# Shaping a nanobody against an archaeal Roadblock/LAMTOR2 protein

An aspartate in a loop is the landmark of this site on an archaeal Roadblock/LAMTOR2 domain-containing protein. The starting nanobody packs against it and hydrogen-bonds to its backbone, while also covering a neighbouring helical surface rich in small and nonpolar residues.

Target sequence: MMHMKALKEKLVTALEEMEASDPDIEASAVIRKDGLALASAIKHGDEGLIAAMSAAIYNIGSRAIKELSLGNIQRIMVNGKAGIIVMMGLDDKHILSVVTRPDSNMGLIITELTTTKEKLSKIL

Starting nanobody: QVQLVESGGGLVQAGGSLRLSCAASGSISGAVILGWYRQAPGKQRELVAAIFLDIYELYADSVKGRFTLSRDNAKNTVYLQMNSLKPEDTAVYYCNVAIRRAYWGQGTQVTVSS

Modelled complex:
């Protein structure tokens, strides 16, 4: 079992690699569905708030998909005028959350998130 | 800036009850998360009970049916009623309130003797 400090460092490295390869991704975090952040690559903003918001939105969205009999949740996208939040489940306990520029190409963003999900899942 | 002060911890025998309180220095209405987390020595901090956006309540499986989250918005206070306490519940319990940022209290020790 990996030590918690080493786990966080590997997660941060994967997040930083994603942000370096796609500069439209301005912030990212691996978040527990219970509202705590495990790792983040955030230059601006509050890690705790991003974690709480992402967990809240994802849990509610997941319930909505289940209640409407629409299968398993895949991702949530919230578009604001100054940025976009994209949330994707990593496993039954964890969420990948990113903040992107508002004019980002979402197809490319989703591709990058899917690739990073595979890396993060091997670490978790 | 919101200050959080936990109280109500202490030593209790297995099977007993405690009520934790968390007094906030500002309004807790409309918070993204209101709840309680705990950390035992050598363990990760874990969720005990929280409510997200006043809609979604989440309890740790280990406390379901025994613990109840509640609040009094007029007093800006969050409560955790802990019944049927077990030695496994021994931990420092932290209040968490997320509004424009996440706030944590200093923690209150709960010790459950067998």
């Amino acid at each position: 079992m990996m030590h918690m400090k080493a786990l966080k460092e590997k997660l941060v490295t994967a997040l930083e690699e994603m942000e370096a390869s796609d500069p439209d991704i301005e912030a990212s975090a691996v978040i527990r569905k219970d509202g705590l952040a495990l790792a983040s690559a955030i230059k601006h903003g509050d890690e705790g708030l991003i974690a709480a918001m992402s967990a809240a939105i994802y849990n509610i969205g997941s319930r909505a998909i289940k209640e409407l009999s629409l299968g398993n949740i895949q991702r949530i996208m919230v578009n604001g005028k100054a940025g976009i939040i994209v949330m994707m489940g990593l496993d039954d306990k964890h969420i990948l959350s990113v903040v992107t520029r508002p004019d980002s190409n979402m197809g490319l963003i989703i591709t990058e998130l899917t690739t990073t999900k595979e890396k993060l899942s091997k670490i978790l | 800036q919101v200050q959080l002060v936990e109280s109500g911890g202490g030593l209790v025998q297995a099977g007993g009850s405690l009520r934790l309180s968390c007094a906030a220095s500002g309004s807790i209405s409309g918070a993204v998360i209101l709840g309680w987390y705990r950390q035992a020595p050598g363990k990760q901090r874990e969720l005990v009970a929280a409510i997200f956006l006043d809609i979604y309540e989440l309890y740790a499986d280990s406390v379901k049916g025994r613990f109840t989250l509640s609040r009094d918005n007029a007093k800006n206070t969050v409560y955790l009623q802990m019944n049927s306490l077990k030695p496994e519940d021994t931990a420092v319990y932290y209040c968490n309130v997320a509004i424009r940022r996440a706030y944590w209290g200093q923690g209150t020790q709960v010790t459950v003797s067998s």

All structures and binding outcomes here are computer predictions, not measurements. Residues are numbered sequentially along each chain, not by an antibody scheme.

The aspartate is target D34, met by Y37 and L47 of the binder's framework. The binder's variable loops, CDR1, CDR2 and CDR3, face the target's helical stretch from G48 to I60. Each variant is built on the best design so far, called the baseline, and compared with it.

## 1. V32I

Binder V32, in CDR1, rests on target A52 and M53. V32I is predicted to make little difference to binding, and the baseline stays. Isoleucine touches the same residues, so its extra carbon seems to be tolerated without adding useful packing.

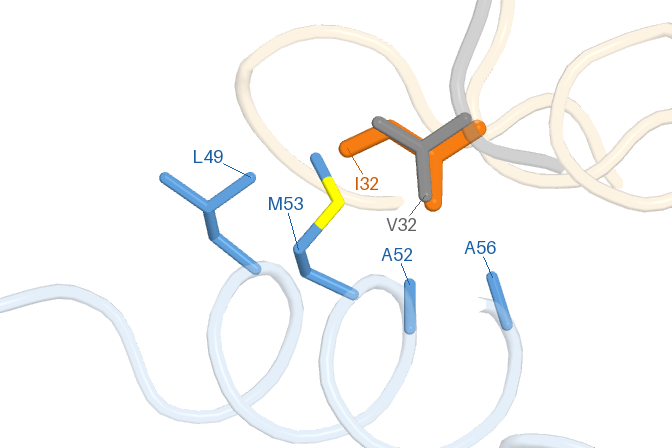
V32I, with the old side chain in gray, the new one in orange, and target L49, A52, M53 and A56 in blue. Throughout, dashed lines are the polar contacts of just the one model drawn; only those that persist from model to model count as bonds in the text.

## 2. Y56F/R100N

Binder Y56, in CDR2, lies against target N59 and R63, while R100, in CDR3, grazes target L49. After Y56F/R100N, the binder is expected to bind more tightly, and this becomes the baseline.

F56 now covers target A56, N59 and I60, although binder L53 loses its contact with I60. N100 remains peripheral. Removing the hydroxyl may suit the ring to this largely nonpolar patch, but either mutation could supply the gain.

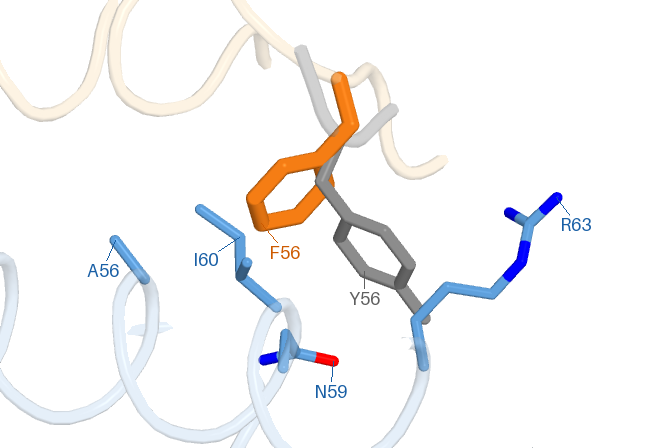
Y56F beside target A56, N59, I60 and R63.

## 3. V32M

V32M replaces the binder valine that contacts target A52 and M53. The modelled complex is far looser than the baseline's, and valine stays. No reliable binding arrangement emerges. Since isoleucine is tolerated, this position may prefer a compact, beta-branched side chain to a long, flexible one.

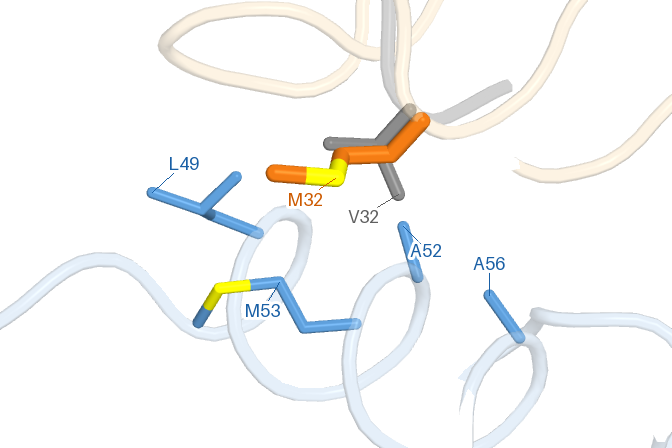
V32M with target L49, A52, M53 and A56.

## 4. L53I/F56L

In CDR2, L53 touches target A56, and F56 spans target A56, N59 and I60. L53I/F56L weakens predicted binding and is dropped. I53 adds contact with target I60, but L56 no longer reaches target A56. Leucine may cover the helix less well than a flat ring, though the mutations are not tested separately.

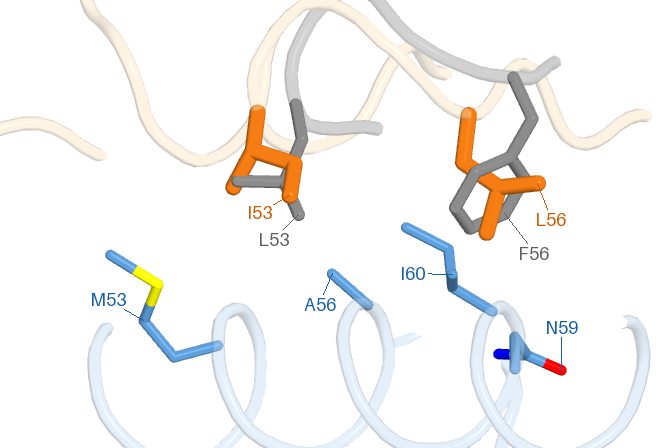
L53I/F56L near target M53, A56, N59 and I60.

## 5. R101N/A102L

In CDR3, R101 contacts target D46, and A102 sits against target G48. After R101N/A102L, the binder is predicted to bind far more loosely, and neither mutation is kept. The binder cannot be placed with confidence, so lost charge attraction and a poorly fitting leucine are only possible explanations.

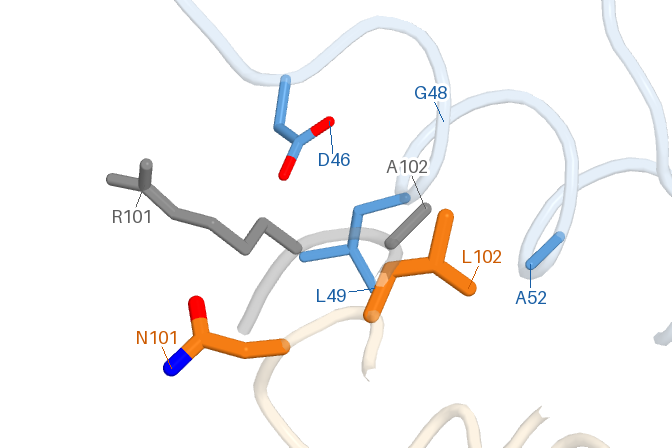
R101N/A102L with target D46, G48, L49 and A52.

## 6. I33L

I33L alters a CDR1 residue lying against target G35 and A52. The resulting complex is predicted to be tighter, and L33 joins the baseline. Leucine retains only the A52 contact, while binder V32 gains target L49. Moving the side-chain branch outward may let CDR1 settle more comfortably on the helix.

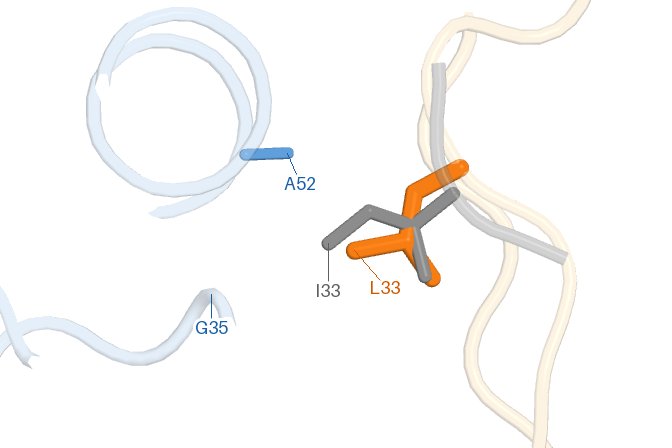
I33L beside target G35 and A52.

## 7. V32F/F52N

Binder V32 now touches target L49, A52 and M53, and F52, in CDR2, meets target G35 and A56. V32F/F52N makes computed binding weaker, so the baseline stands.

F32 additionally reaches target A56. N52 keeps A56 and hydrogen-bonds to target N59. Other packing appears nearby, but binder R101 loses its packing on target D46. That loss, or removal of the ring at binder position 52, may outweigh the additions: a wider footprint need not mean a better fit.

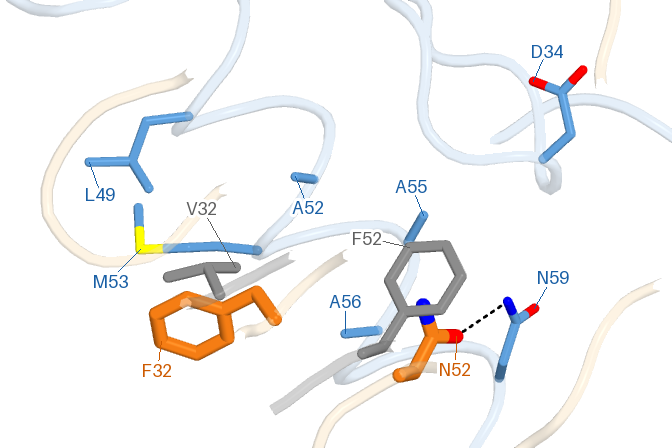
V32F/F52N among target D34, L49, A52, M53, A56 and N59.

## 8. A102N

Binder A102 rests on target G48, and its backbone hydrogen-bonds to target D46. After A102N, the binder is expected to bind much more loosely, and alanine stays. Asparagine preserves these contacts, but binder R101 stops packing against D46. The short amide may be shielded from water without gaining a partner, while also disturbing its neighbour.

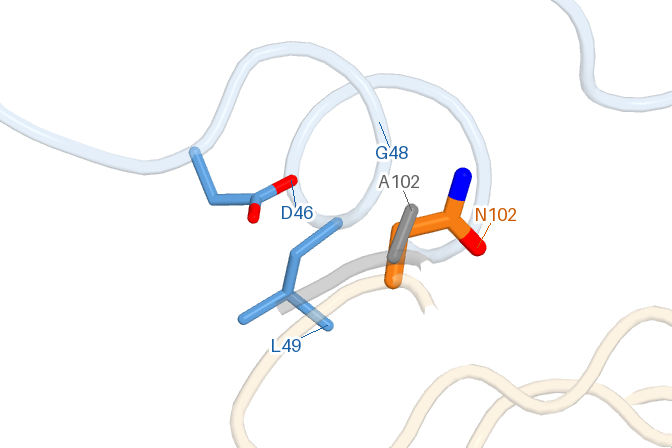
A102N near target D46, G48 and L49.

## 9. R101L

R101L removes a CDR3 arginine that packs against target D46 and forms a salt bridge with it. The modelled complex is looser than the baseline's, and arginine is retained. Leucine still touches D46 but cannot pair with its charge, which suggests that the charge matters here.

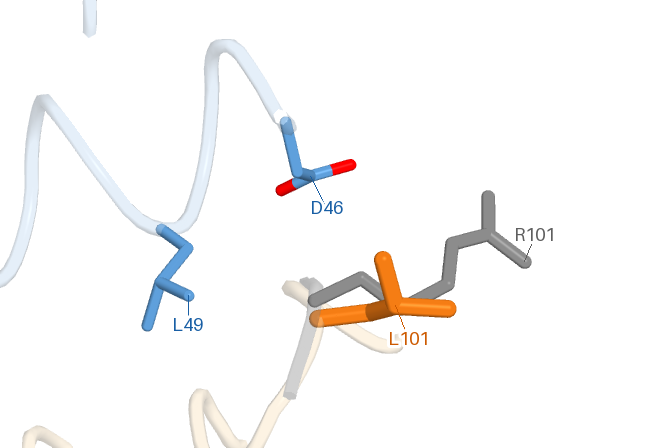
R101L beside target D46 and L49.

## 10. F52Y

Binder F52 sits against target G35 and A56. F52Y makes predicted binding far weaker, leaving the baseline unchanged. Tyrosine keeps A56, loses G35 and hydrogen-bonds to the backbone of target D34. Stripping water from a hydroxyl has a cost, but the contacts do not explain so large a decline.

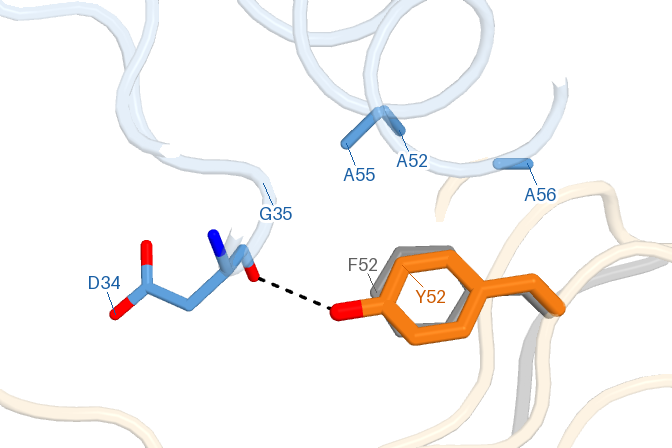
F52Y with target D34, G35, A52, A55 and A56.

## 11. A102Q

Binder A102 contacts target G48 and, through a backbone hydrogen bond, target D46. After A102Q, the binder is predicted to bind more tightly, giving a new baseline.

Q102 hydrogen-bonds to the backbones of target G35 and G48 and packs against target G48 and A52. The bond to D46 disappears, as does packing of binder V32 on target L49 and binder R101 on target D46. Glutamine is one carbon longer than asparagine, which plausibly lets its amide bridge the target's loop and helix.

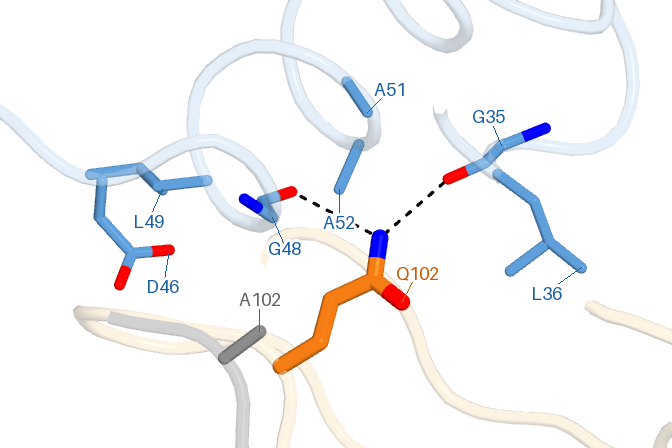
A102Q among target G35, L36, D46, G48 and A52.

## 12. F52Y/I55L/I99L

Binder F52 contacts target G35 and A56, I55 in CDR2 has no consistent partner, and I99 in CDR3 brushes target L49. The complex bearing F52Y/I55L/I99L is predicted to be tighter, and all three mutations enter the baseline.

Y52 again hydrogen-bonds to the backbone of target D34, and now packs on D34 as well as A56. Binder F56 also picks up target A56, while L55 and L99 only skim target I60 and L49, respectively. Given variant 10, tyrosine's effect seems to depend on its surroundings. The leucines or the earlier Q102 may accommodate it, but no single mutation can be credited.

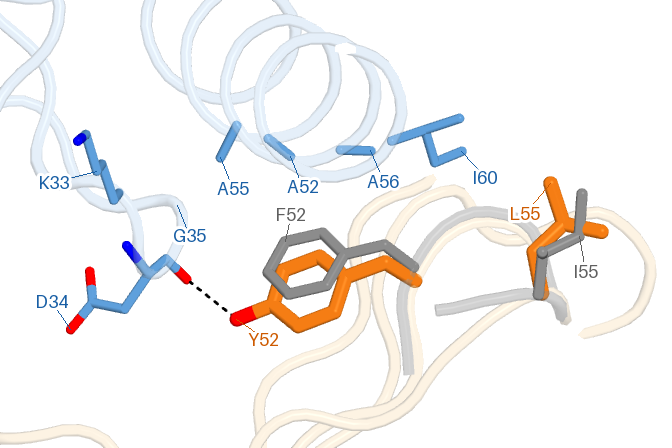
F52Y/I55L near target K33, D34, G35, A56 and I60.

## 13. N100R/Q102S

Binder N100 lightly touches target D46 and L49, while Q102 bonds to the backbones of target G35 and G48. N100R/Q102S greatly weakens computed binding and is discarded.

R100 stays marginal. S102 keeps the packing on G48 and bonds through its own backbone to D46, and the framework gains contact with target D34 and L36. Serine is probably too short to replace the glutamine bridge, although the arginine may share responsibility.

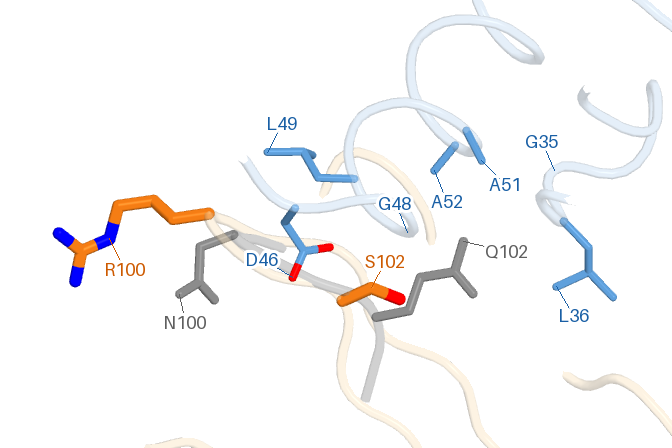
N100R/Q102S with target G35, D46, G48 and L49.

## 14. Y52K/L53Y/Q102Y

Binder Y52 engages target D34 and A56, L53 lies on target M53 and A56, and Q102 links target G35 and G48. After Y52K/L53Y/Q102Y, the binder is expected to bind far more loosely, and the baseline holds. The structure is too uncertain to assign contacts. A new charge and bulky rings could each disrupt close packing against the helix.

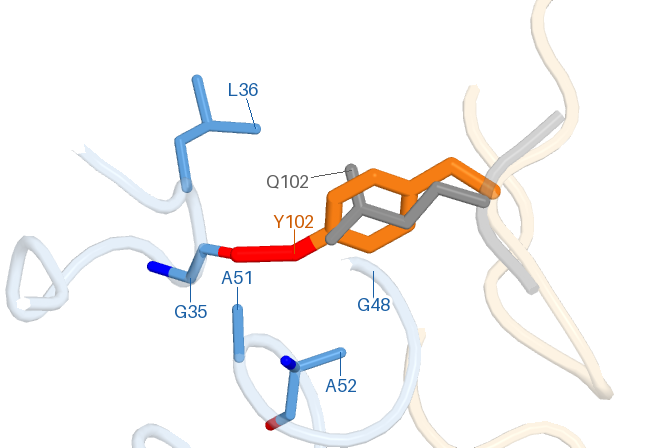
Q102Y with target G35, L36, G48, A51 and A52.

## 15. Y52H/L58K

Binder Y52 packs against target D34 and A56 and bonds to the D34 backbone, while L58, in CDR2, grazes target K33 and N59. The modelled complex bearing Y52H/L58K is far looser, and neither mutation is kept.

H52 loses D34 and scarcely reaches target A56, which binder F56 also releases. K58 hydrogen-bonds to target N59, apparently too little to offset the lost packing, and its charge may itself be unfavorable near target K33.

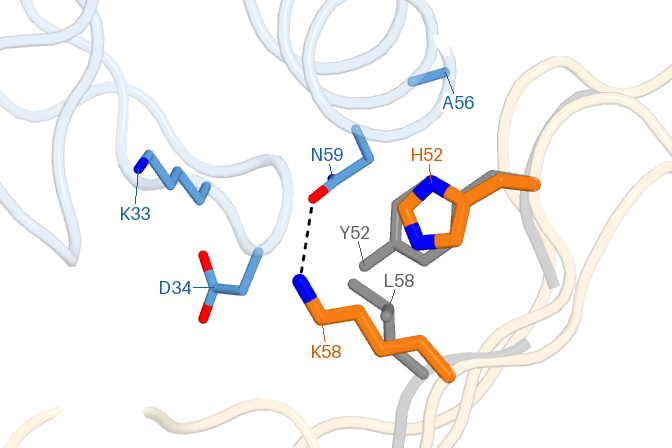
Y52H/L58K beside target K33, D34, A56 and N59.

## 16. F56W

Binder F56 covers target A56, N59 and I60. F56W makes predicted binding weaker, so phenylalanine stays. Tryptophan touches the same residues, leaving no clear explanation in the contacts, though its larger ring may fit less comfortably.

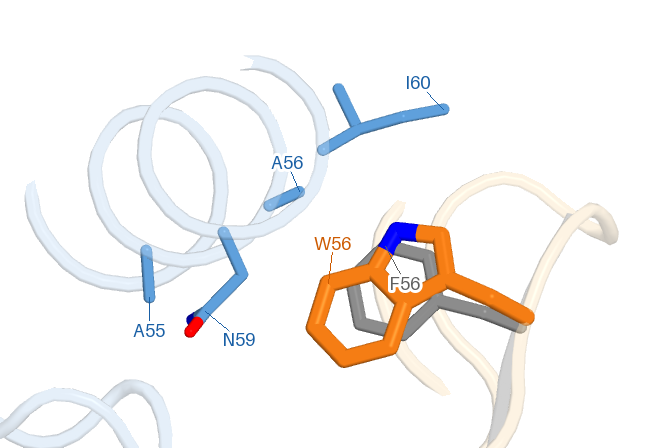
F56W against target A55, A56, N59 and I60.

## What the target wants from a binder

The best design is variant 12, which carries I33L/F52Y/I55L/Y56F/I99L/R100N/A102Q. It is predicted to bind far better than the starting nanobody, with a confidently modelled interface.

Final nanobody: QVQLVESGGGLVQAGGSLRLSCAASGSISGAVLLGWYRQAPGKQRELVAAIYLDLFELYADSVKGRFTLSRDNAKNTVYLQMNSLKPEDTAVYYCNVALNRQYWGQGTQVTVSS

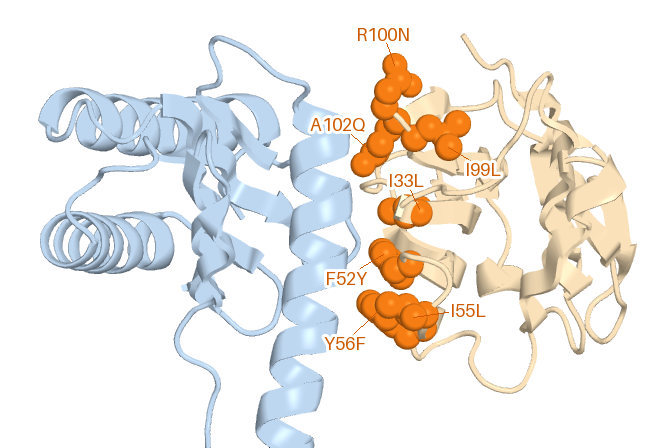
The final complex, with the target in pale blue, the binder in pale orange and side chains that differ from the start as orange spheres.

The predictions favor a binder that holds both the D34 loop and the adjacent helical surface. The unmutated framework supplies much of the hold around the loop: Y37 and L47 meet target D34, Y37 and W104 cover target L36, R45 makes a backbone hydrogen bond to target R32, and Q44 touches target M4.

Along the helix, the favored binder residues are nonpolar and moderate in size: valine or isoleucine at 32, leucine at 33 and 53, and phenylalanine at 56. Binder position 52 suits a six-membered aromatic ring, with tyrosine favored only in the design that also has L55, L99 and Q102. In CDR3, the predictions favor arginine at 101 near target D46, and glutamine at 102, long enough to reach the backbones of target G35 and G48.

They argue against methionine at binder position 32, tryptophan at 56, leucine at 101 and asparagine at 102. Combinations placing asparagine, lysine or histidine at 52, or serine, leucine or tyrosine at 102, also fare poorly. On this surface, neither extra bulk nor a new hydrogen bond is enough by itself to improve predicted binding.